# Replacing side chains in an antibody against an Hpt domain

A phenylalanine on one of the target's helices sits amid the site studied here, with oily side chains and a lysine for neighbours. The target is an Hpt domain-containing protein from a Chitinophagaceae bacterium, and the binder is an antibody Fv. All structures and binding effects described here were computed, and none was measured.

Target sequence: MMGTLEKLYDLTMVETISGGDMGFITKMVQLFNDTMPKNLTDLQEALKAENWEMVGKHAHKMKSTIDSMGITALKDDIRAIEHGGKNKSNVESIPALVDNVANVLGQCISQLKKDFNL

Starting antibody: VH: QVQLVQSGAEVKKPGASVKVSCKASGYTFTDLFLHWVRQAPGQRLEWMGWIDPDLGSAKYSQKFQGRVTITRDTSASTAYMELSSLRSEDTAVYYCAGILLEDFFPGIFAYWGQGTLVTVSS VL: DIQMTQSPSTLSASVGDRVTITCRASQSIDDSLAWYQQKPGKAPKLLIYDADDLQSGVPSRFSGSGSGTEFTLTISSLQPDDFATYYCQQYMVLPITFGQGTKVEIK

The two are predicted to dock like this:
Amino acid sequence: MMGTLEKLYDLTMVETISGGDMGFITKMVQLFNDTMPKNLTDLQEALKAENWEMVGKHAHKMKSTIDSMGITALKDDIRAIEHGGKNKSNVESIPALVDNVANVLGQCISQLKKDFNL
Amino acid sequence: QVQLVQSGAEVKKPGASVKVSCKASGYTFTDLFLHWVRQAPGQRLEWMGWIDPDLGSAKYSQKFQGRVTITRDTSASTAYMELSSLRSEDTAVYYCAGILLEDFFPGIFAYWGQGTLVTVSS
Amino acid sequence: DIQMTQSPSTLSASVGDRVTITCRASQSIDDSLAWYQQKPGKAPKLLIYDADDLQSGVPSRFSGSGSGTEFTLTISSLQPDDFATYYCQQYMVLPITFGQGTKVEIK
């Protein structure tokens, strides 16, 4: 396993709320893979424009999805981006946080594609 | 913008069944995630089950398993809840409620139908 | 099942008062808590989700806080439109469960 290449997602929440329905679980995974790249692009564009209000809003939208997919490695980072954008605080740290979000999400999407044969 | 419009009030005798409809408009029906929730007079809200309108798969609260059936007709943009073997304790307002799938959390009820009163009396 | 317990059951308050309603879960639900407002004869209306996120169109005098097992809904300055019953809801696991409600009445 490359550097303890662990599964970056945890579908326990989706499995629990779905009652274990694999059709629904697969649909949610597909929705994640189809929508998160655009959400990330929107976040990155807002950051490049230094539009801190929109940085906060895009991070807010992504937070629910990150939590629901059990991507715990990003739990703190997405909240720091959201709060930093909304409050215009610690904004100098936001670019590095967004880079980490992009990296981990890219790996998550690759794992999900492989694991769900997408 | 999403509207959920339910069928009208019903009066039933014990032992009968009731089928309540919920018509969705203002959004693509198969991109919603829908639940049925009821509220007896003066009581808390009680979750009955959910349906994925696209797939047609439904899950039910254990309390109602065996008595409730949730279905849909995609061509009519309508979901249905049927409750059988009615008792006086089933007297309640029945709501359909839901969220857009793109909001990516099917357990929150952002949109609500107006409610359907079902009265079960002898 | 996760039991949701609200307090108080009934609360009398005047316009302008700060109102706080508490919701306790029988086990941790992390941030998976929503608050609803319901007026007589009407469907519930979503106010707060994820414990502290304000739903679009809801006045900023409403706020939520908490995590784990204990949560609060706060109305910073009560308005005439706010006299209603409030319910908390967990959505971490099935079955989805609601609190018994808190009725906010005019004093």

Numbering runs sequentially along each chain and follows no antibody scheme. Antibody residues are marked heavy or light; all others belong to the target.

In the starting model, that phenylalanine, target Phe24, lay against heavy Phe33 and Pro106. Heavy Phe104 reached into a mostly hydrophobic pocket formed by target Met28, Leu31, Phe32, Thr65, Ser68 and Met69. Heavy Asp52 and Asp54 paired with target Lys27, while light CDR-L3 covered target Thr16 and Ile17. Each candidate was made from the parent, the best design up to that point, and compared with it.

## Heavy Phe105 to Met and light Asp31 to Asn

Replacing heavy Phe105 with Met and light Asp31 with Asn put the candidate far ahead in the prediction. In CDR-H3, the ring had rested on target Met13, whereas the flexible methionine only grazed Ser64. In CDR-L1, the neutral asparagine gave up a salt bridge to target Arg79. Nearby, heavy Leu101 gained contact with target Phe24.

The loop may have settled better, but these contacts hardly explain so large a gain, and neither replacement can be credited alone. Both were carried forward in the new parent.

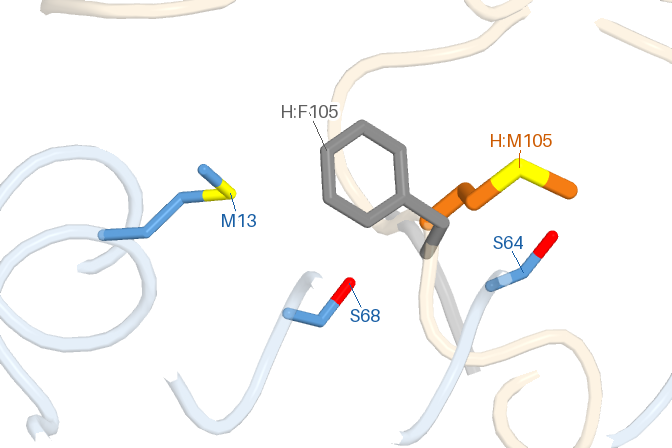
Heavy Phe105 to Met, with the old side chain in gray, the new one in orange, and target Met13, Ser64 and Ser68 in blue. Dashes in these pictures mark polar contacts in a single prediction; a bond that most other predictions lack is treated as absent in the text.

## Heavy Trp50 to Tyr and light Asp50 to Arg

With heavy Trp50 changed to Tyr and light Asp50 to Arg, the predicted effect was negative. The CDR-H2 tyrosine kept the hydrogen bond to the backbone of target Ile17 and added one to Ser18, but lost the tryptophan's contact with Asp21. The CDR-L2 aspartate had only brushed target Ser64; arginine formed a salt bridge with Asp67.

New polar bonds must repay the cost of shedding water, and these may not have done so. The responsible replacement remained unknown, and neither was kept.

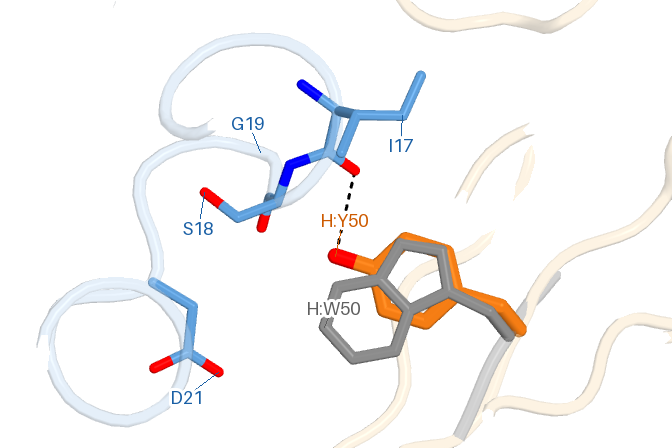
Heavy Trp50 to Tyr, beside target Ile17, Ser18, Gly19 and Asp21.

## Heavy Asp54 to Glu and Gly107 to Phe

The candidate with heavy Asp54 replaced by Glu and heavy Gly107 by Phe was expected to be a weaker binder. Glutamate preserved the salt bridge to target Lys27, though with less close packing. Where the CDR-H3 glycine had scarcely reached target Ile17, the new ring pressed against both Ile17 and Phe24.

However, heavy Trp50 lost its backbone hydrogen bond, heavy Leu55 left target Lys27, and heavy Leu101 left Phe24. The added bulk may have displaced its neighbours, although this pair could not establish that. The parent stayed.

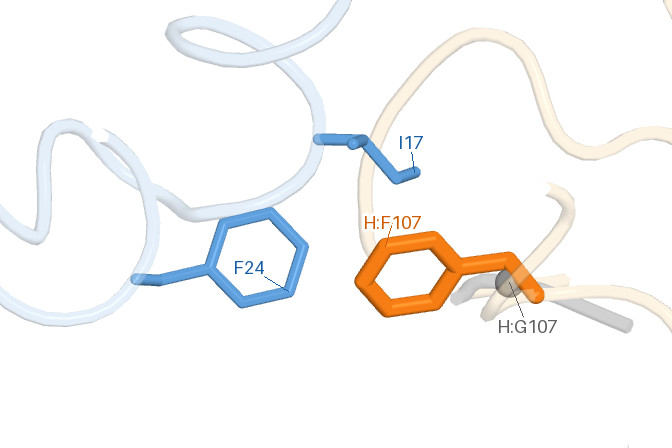
Heavy Gly107 to Phe, with target Ile17 and Phe24.

## Heavy Phe104 to Trp

Enlarging heavy Phe104 to Trp left the candidate behind in the prediction. The indole retained the contacts with target Met28, Leu31, Phe32 and Thr65, kept the backbone hydrogen bond to Ser68, and reached Met69 as well. Heavy Pro106 gained contact with target Ile17, but heavy Leu101 came away from Phe24. The wider ring probably needed the loop to shift, and it was not retained.

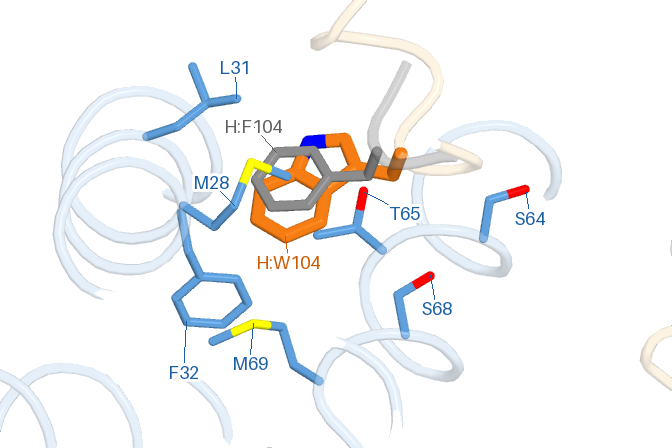
Heavy Phe104 to Trp, among target Met28, Leu31, Phe32, Ser64, Thr65, Ser68 and Met69.

## Heavy Phe104 to Trp and light Tyr91 to Leu

Combining heavy Phe104 to Trp with light Tyr91 to Leu had a large negative predicted effect. Tryptophan again occupied the pocket, this time without the backbone hydrogen bond to target Ser68. In CDR-L3, both tyrosine and leucine merely skimmed target Ile17, yet light Ile96 lost its hold on that residue.

Since tryptophan alone had cost less, the leucine seemed to add to the harm, perhaps because the tyrosine supported the surrounding loops. Both replacements were dropped.

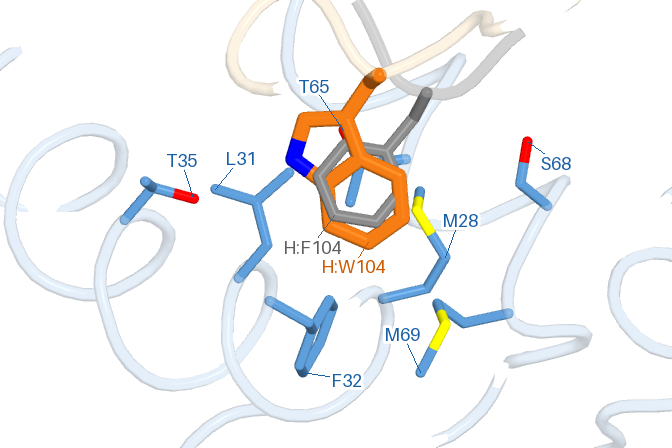
Heavy Phe104 to Trp, with target Met28, Leu31, Phe32, Thr35, Thr65, Ser68 and Met69.

## Heavy Asp54 to Ala

Trimming heavy Asp54 to Ala gave a candidate expected to bind more weakly. The CDR-H2 aspartate had lain against target Lys27 and balanced its charge. Alanine, short and neutral, could hardly reach it, and heavy Leu55 lost contact with the lysine too. This suggested that the acidic group was useful, and the parent kept it.

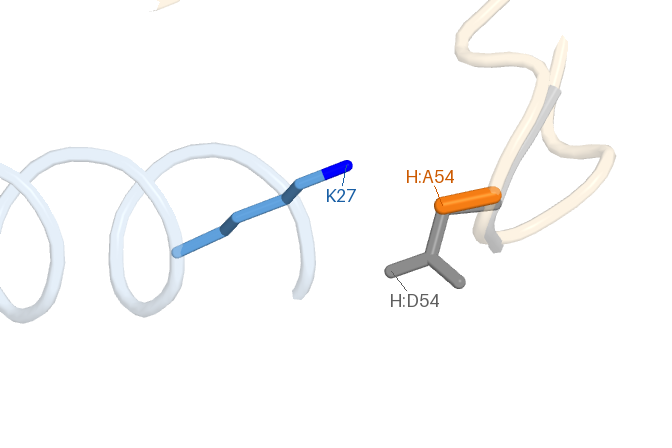
Heavy Asp54 to Ala, next to target Lys27.

## Heavy Glu102 to Gln

Changing heavy Glu102 to Gln made no appreciable difference to the prediction. This CDR-H3 glutamate had only slight contact with target Leu31, and the similarly sized glutamine made glancing contact with Leu31 and Lys61. With no salt bridge to lose in this parent, removing the charge apparently cost little. Glutamate stayed.

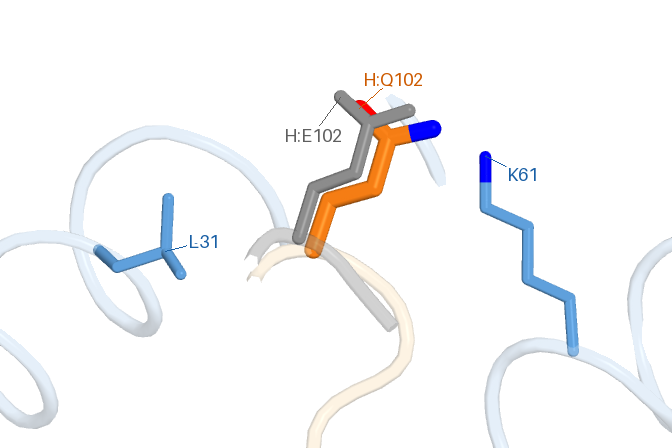
Heavy Glu102 to Gln, near target Leu31 and Lys61.

## Heavy Leu55 to Phe

When heavy Leu55 became Phe, the candidate came out far behind in the prediction. The CDR-H2 leucine had fitted against target Gly23 and Lys27, but the ring held only Gly23. A new hydrogen bond from heavy Ser57 to target Asp21 and contact between heavy Pro106 and target Ile17 did not compensate.

A lysine's long hydrocarbon stem is a packing surface, and a branched side chain may have suited it better than a flat ring. Leucine was retained.

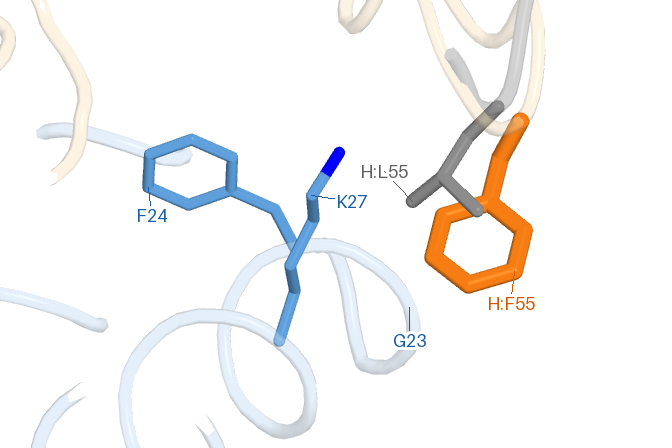
Heavy Leu55 to Phe, alongside target Gly23, Phe24 and Lys27.

## Heavy Phe33 to Tyr

The predicted effect of replacing heavy Phe33 with Tyr was negative. The CDR-H1 ring stayed against target Phe24, and its new hydroxyl bonded to the backbone of Ile17. Heavy Ser57 and Pro106 also gained contacts. These gains did not explain the outcome, though burying a hydroxyl can cost more than its hydrogen bond returns. The parent was unchanged.

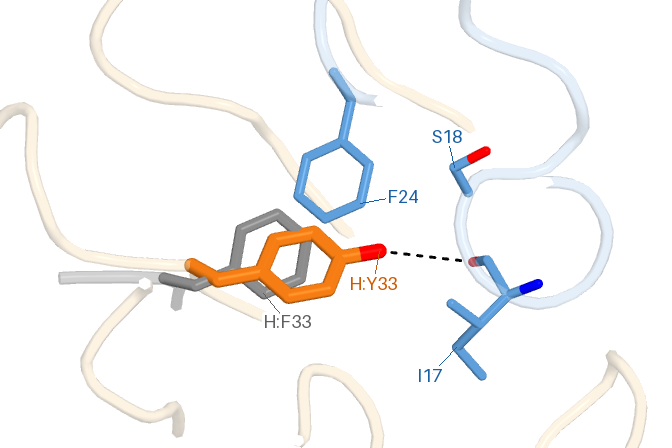
Heavy Phe33 to Tyr, with target Ile17, Ser18 and Phe24.

## Heavy Pro106 to Leu

Exchanging heavy Pro106 for Leu produced a candidate expected to be a stronger binder. In the parent, this CDR-H3 proline had rested only on target Phe24, whereas leucine spanned Ile17, Phe24 and Met28. Heavy Leu55 moved its contact from target Gly23 to Phe24, and heavy Glu102 formed a salt bridge with target Lys61.

The longer nonpolar side chain probably filled the hydrophobic patch more completely, and removing proline's backbone constraint may also have helped. This candidate became the parent.

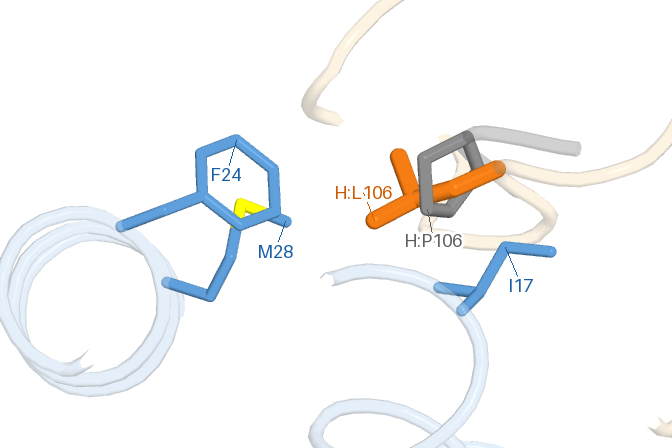
Heavy Pro106 to Leu, with target Ile17, Phe24 and Met28.

## Heavy Leu101 to Gln

With Gln in place of heavy Leu101, the candidate fell behind in the prediction. The CDR-H3 leucine had covered target Phe24 and Met28. Glutamine traded that packing for a hydrogen bond to Lys27, and several neighbouring contacts rearranged. A polar amide was probably a poor substitute on so oily a surface, and leucine stayed.

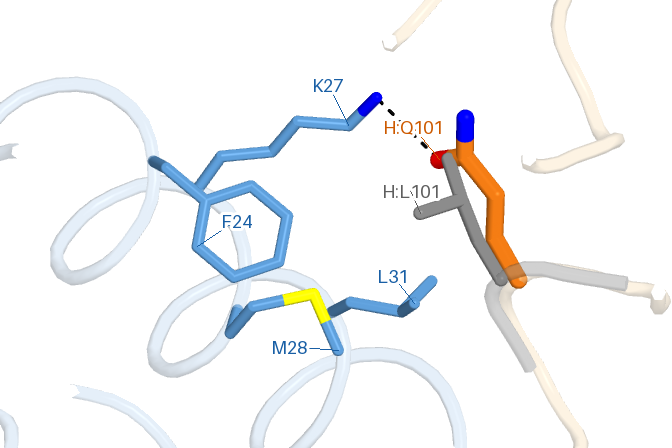
Heavy Leu101 to Gln, near target Phe24, Lys27, Met28 and Leu31.

## Heavy Phe104 to Leu and light Asp53 to Val

Replacing heavy Phe104 with Leu and light Asp53 with Val gave a much weaker predicted binder. Leucine remained in the pocket but no longer packed against target Leu31, Ser68 or Met69. In CDR-L2, valine leaned on target His60 and forfeited the aspartate's salt bridge to Lys63. Either loss could have mattered, and neither replacement was kept.

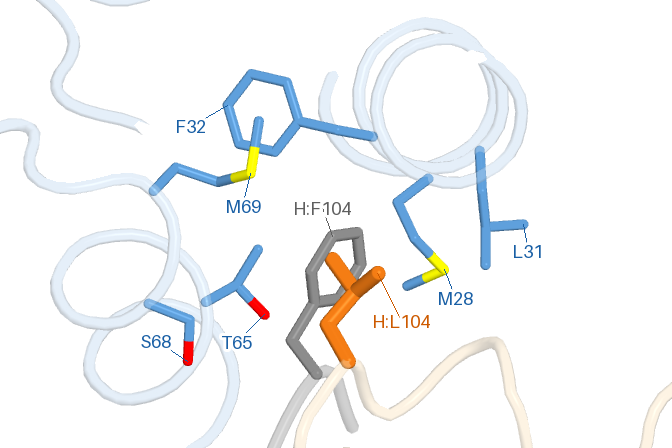
Heavy Phe104 to Leu, among target Met28, Leu31, Phe32, Thr65, Ser68 and Met69.

## Heavy Asp54 to Glu

On its own, heavy Asp54 to Glu left the prediction about level. The longer acid packed less closely against target Lys27 but kept the salt bridge. Together with the alanine result, this suggested that charge mattered more than length. It also pointed to heavy Phe107 as the likelier liability in the earlier pair, although the parent had since changed. Aspartate remained.

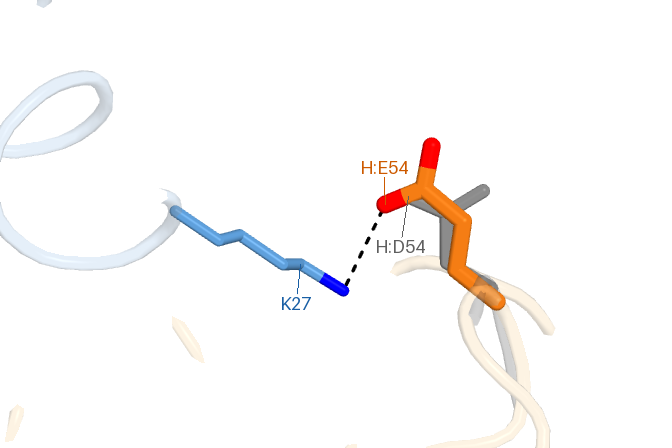
Heavy Asp54 to Glu, facing target Lys27.

## Heavy Phe104 to Ile and light Tyr91 to Phe

Heavy Phe104 to Ile, together with light Tyr91 to Phe, came out far behind in the prediction. Isoleucine lost target Leu31, Phe32 and Met69, along with the backbone hydrogen bond to Ser68. The light-chain ring shifted from a faint contact with target Ile17 to one with Met13. An underfilled pocket was a plausible cause, but the replacements were not separated. Both were discarded.

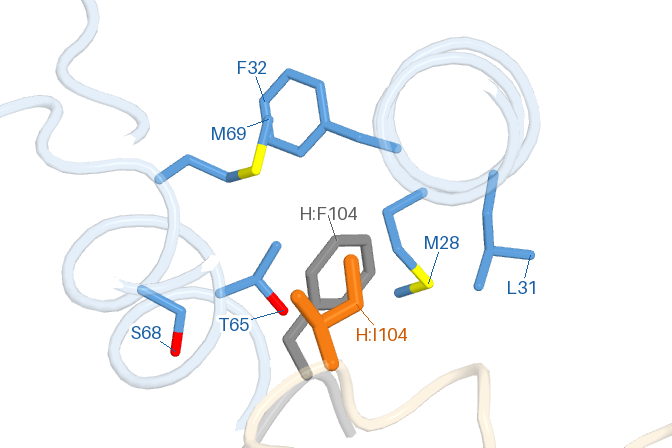
Heavy Phe104 to Ile, with target Met28, Leu31, Phe32, Thr65, Ser68 and Met69.

## Heavy Phe104 to Tyr

The predicted effect of heavy Phe104 to Tyr was essentially neutral. Tyrosine preserved all the pocket contacts and added hydrogen bonds to the backbone of target Met28 and Phe32. The shared ring shape appeared to maintain the fit, while the bonds perhaps just repaid the burial of the hydroxyl. The parent kept phenylalanine.

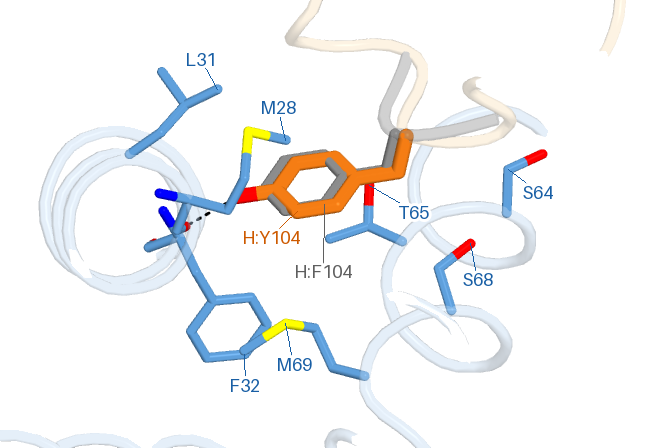
Heavy Phe104 to Tyr, among target Met28, Leu31, Phe32, Ser64, Thr65, Ser68 and Met69.

## Heavy Phe104 to Leu and light Asp53 to Glu

A candidate pairing heavy Phe104 to Leu with light Asp53 to Glu was expected to be a far weaker binder. Leucine lost packing against target Leu31, Phe32 and Ser68. Glutamate kept the salt bridge to target Lys63 but came close to the like-charged Glu82.

Both candidates with heavy Leu104 had thus fared poorly, with or without that bridge. This cast suspicion on the loss of the ring, though each light-chain replacement carried its own possible cost. The parent stayed.

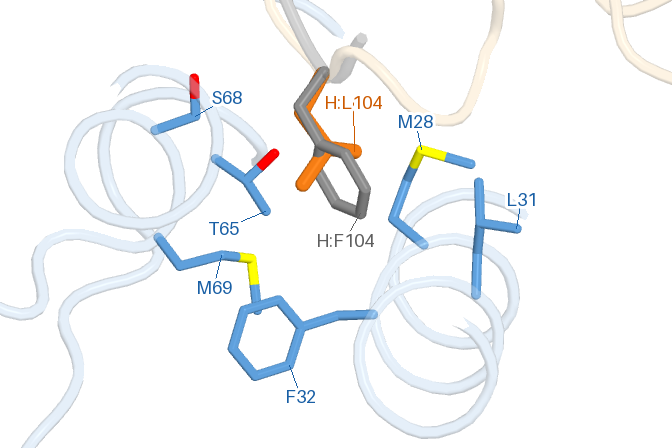
Heavy Phe104 to Leu, beside target Met28, Leu31, Phe32, Thr65, Ser68 and Met69.

## Light Tyr49 to Phe

Replacing light Tyr49 with Phe left predicted binding much as it was. This framework tyrosine had hydrogen-bonded to target His60, whereas phenylalanine only brushed His60 and Ser64. The bond apparently contributed little, perhaps because water could serve as an alternative partner. The replacement was not carried forward.

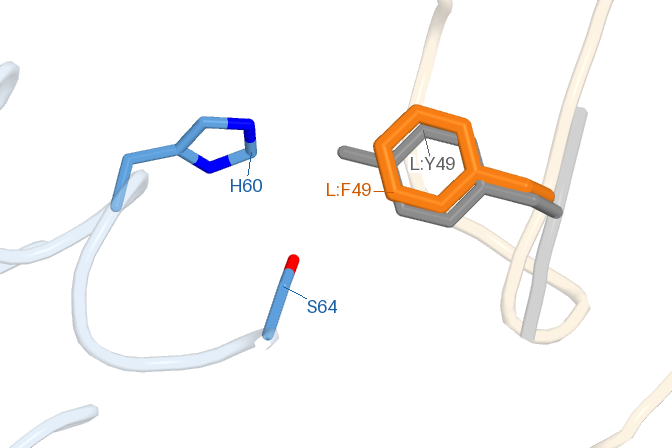
Light Tyr49 to Phe, near target His60 and Ser64.

## The resulting design

The best design carried heavy Phe105 to Met, heavy Pro106 to Leu and light Asp31 to Asn. It came out far ahead of the starting antibody in the prediction, and its interface was modelled with confidence.

Final antibody: VH: QVQLVQSGAEVKKPGASVKVSCKASGYTFTDLFLHWVRQAPGQRLEWMGWIDPDLGSAKYSQKFQGRVTITRDTSASTAYMELSSLRSEDTAVYYCAGILLEDFMLGIFAYWGQGTLVTVSS VL: DIQMTQSPSTLSASVGDRVTITCRASQSIDNSLAWYQQKPGKAPKLLIYDADDLQSGVPSRFSGSGSGTEFTLTISSLQPDDFATYYCQQYMVLPITFGQGTKVEIK

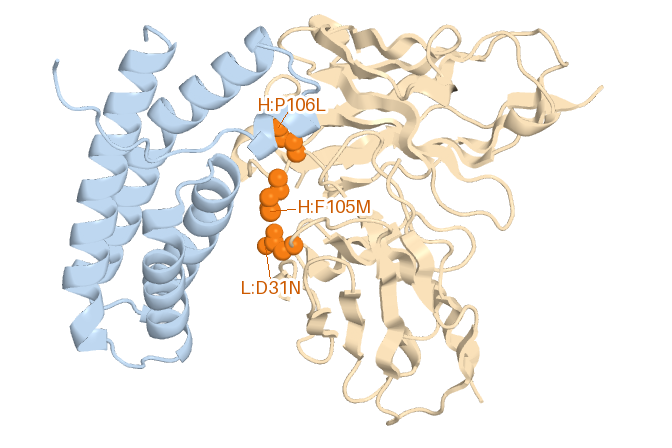
The whole final complex, with the target in pale blue, the antibody in pale orange and the side chains that differ from the start as orange spheres.

## What the predictions favored against this target

The predictions favored nonpolar cover over target Ile17, Phe24 and Met28, supplied by heavy Leu101, Leu106 and Phe33, with light Leu94 and Ile96 also against Ile17. The neighbouring pocket around target Leu31 and Phe32 suited a single aromatic ring, Phe or Tyr, at heavy 104. Target Lys27 was best served by an acid at heavy 54, alongside heavy Asp52, and by leucine at heavy 55 against its stem.

The predictions argued against tryptophan at heavy 104, a ring at heavy 55, and polar groups at heavy 33 or 101. Smaller aliphatic residues at heavy 104, bulk at heavy 107 and leucine at light 91 also looked unfavorable, though these were tested only in pairs. Extra hydrogen bonds or salt bridges were no guarantee of improvement; the predictions favored a close fit that kept the existing packing intact.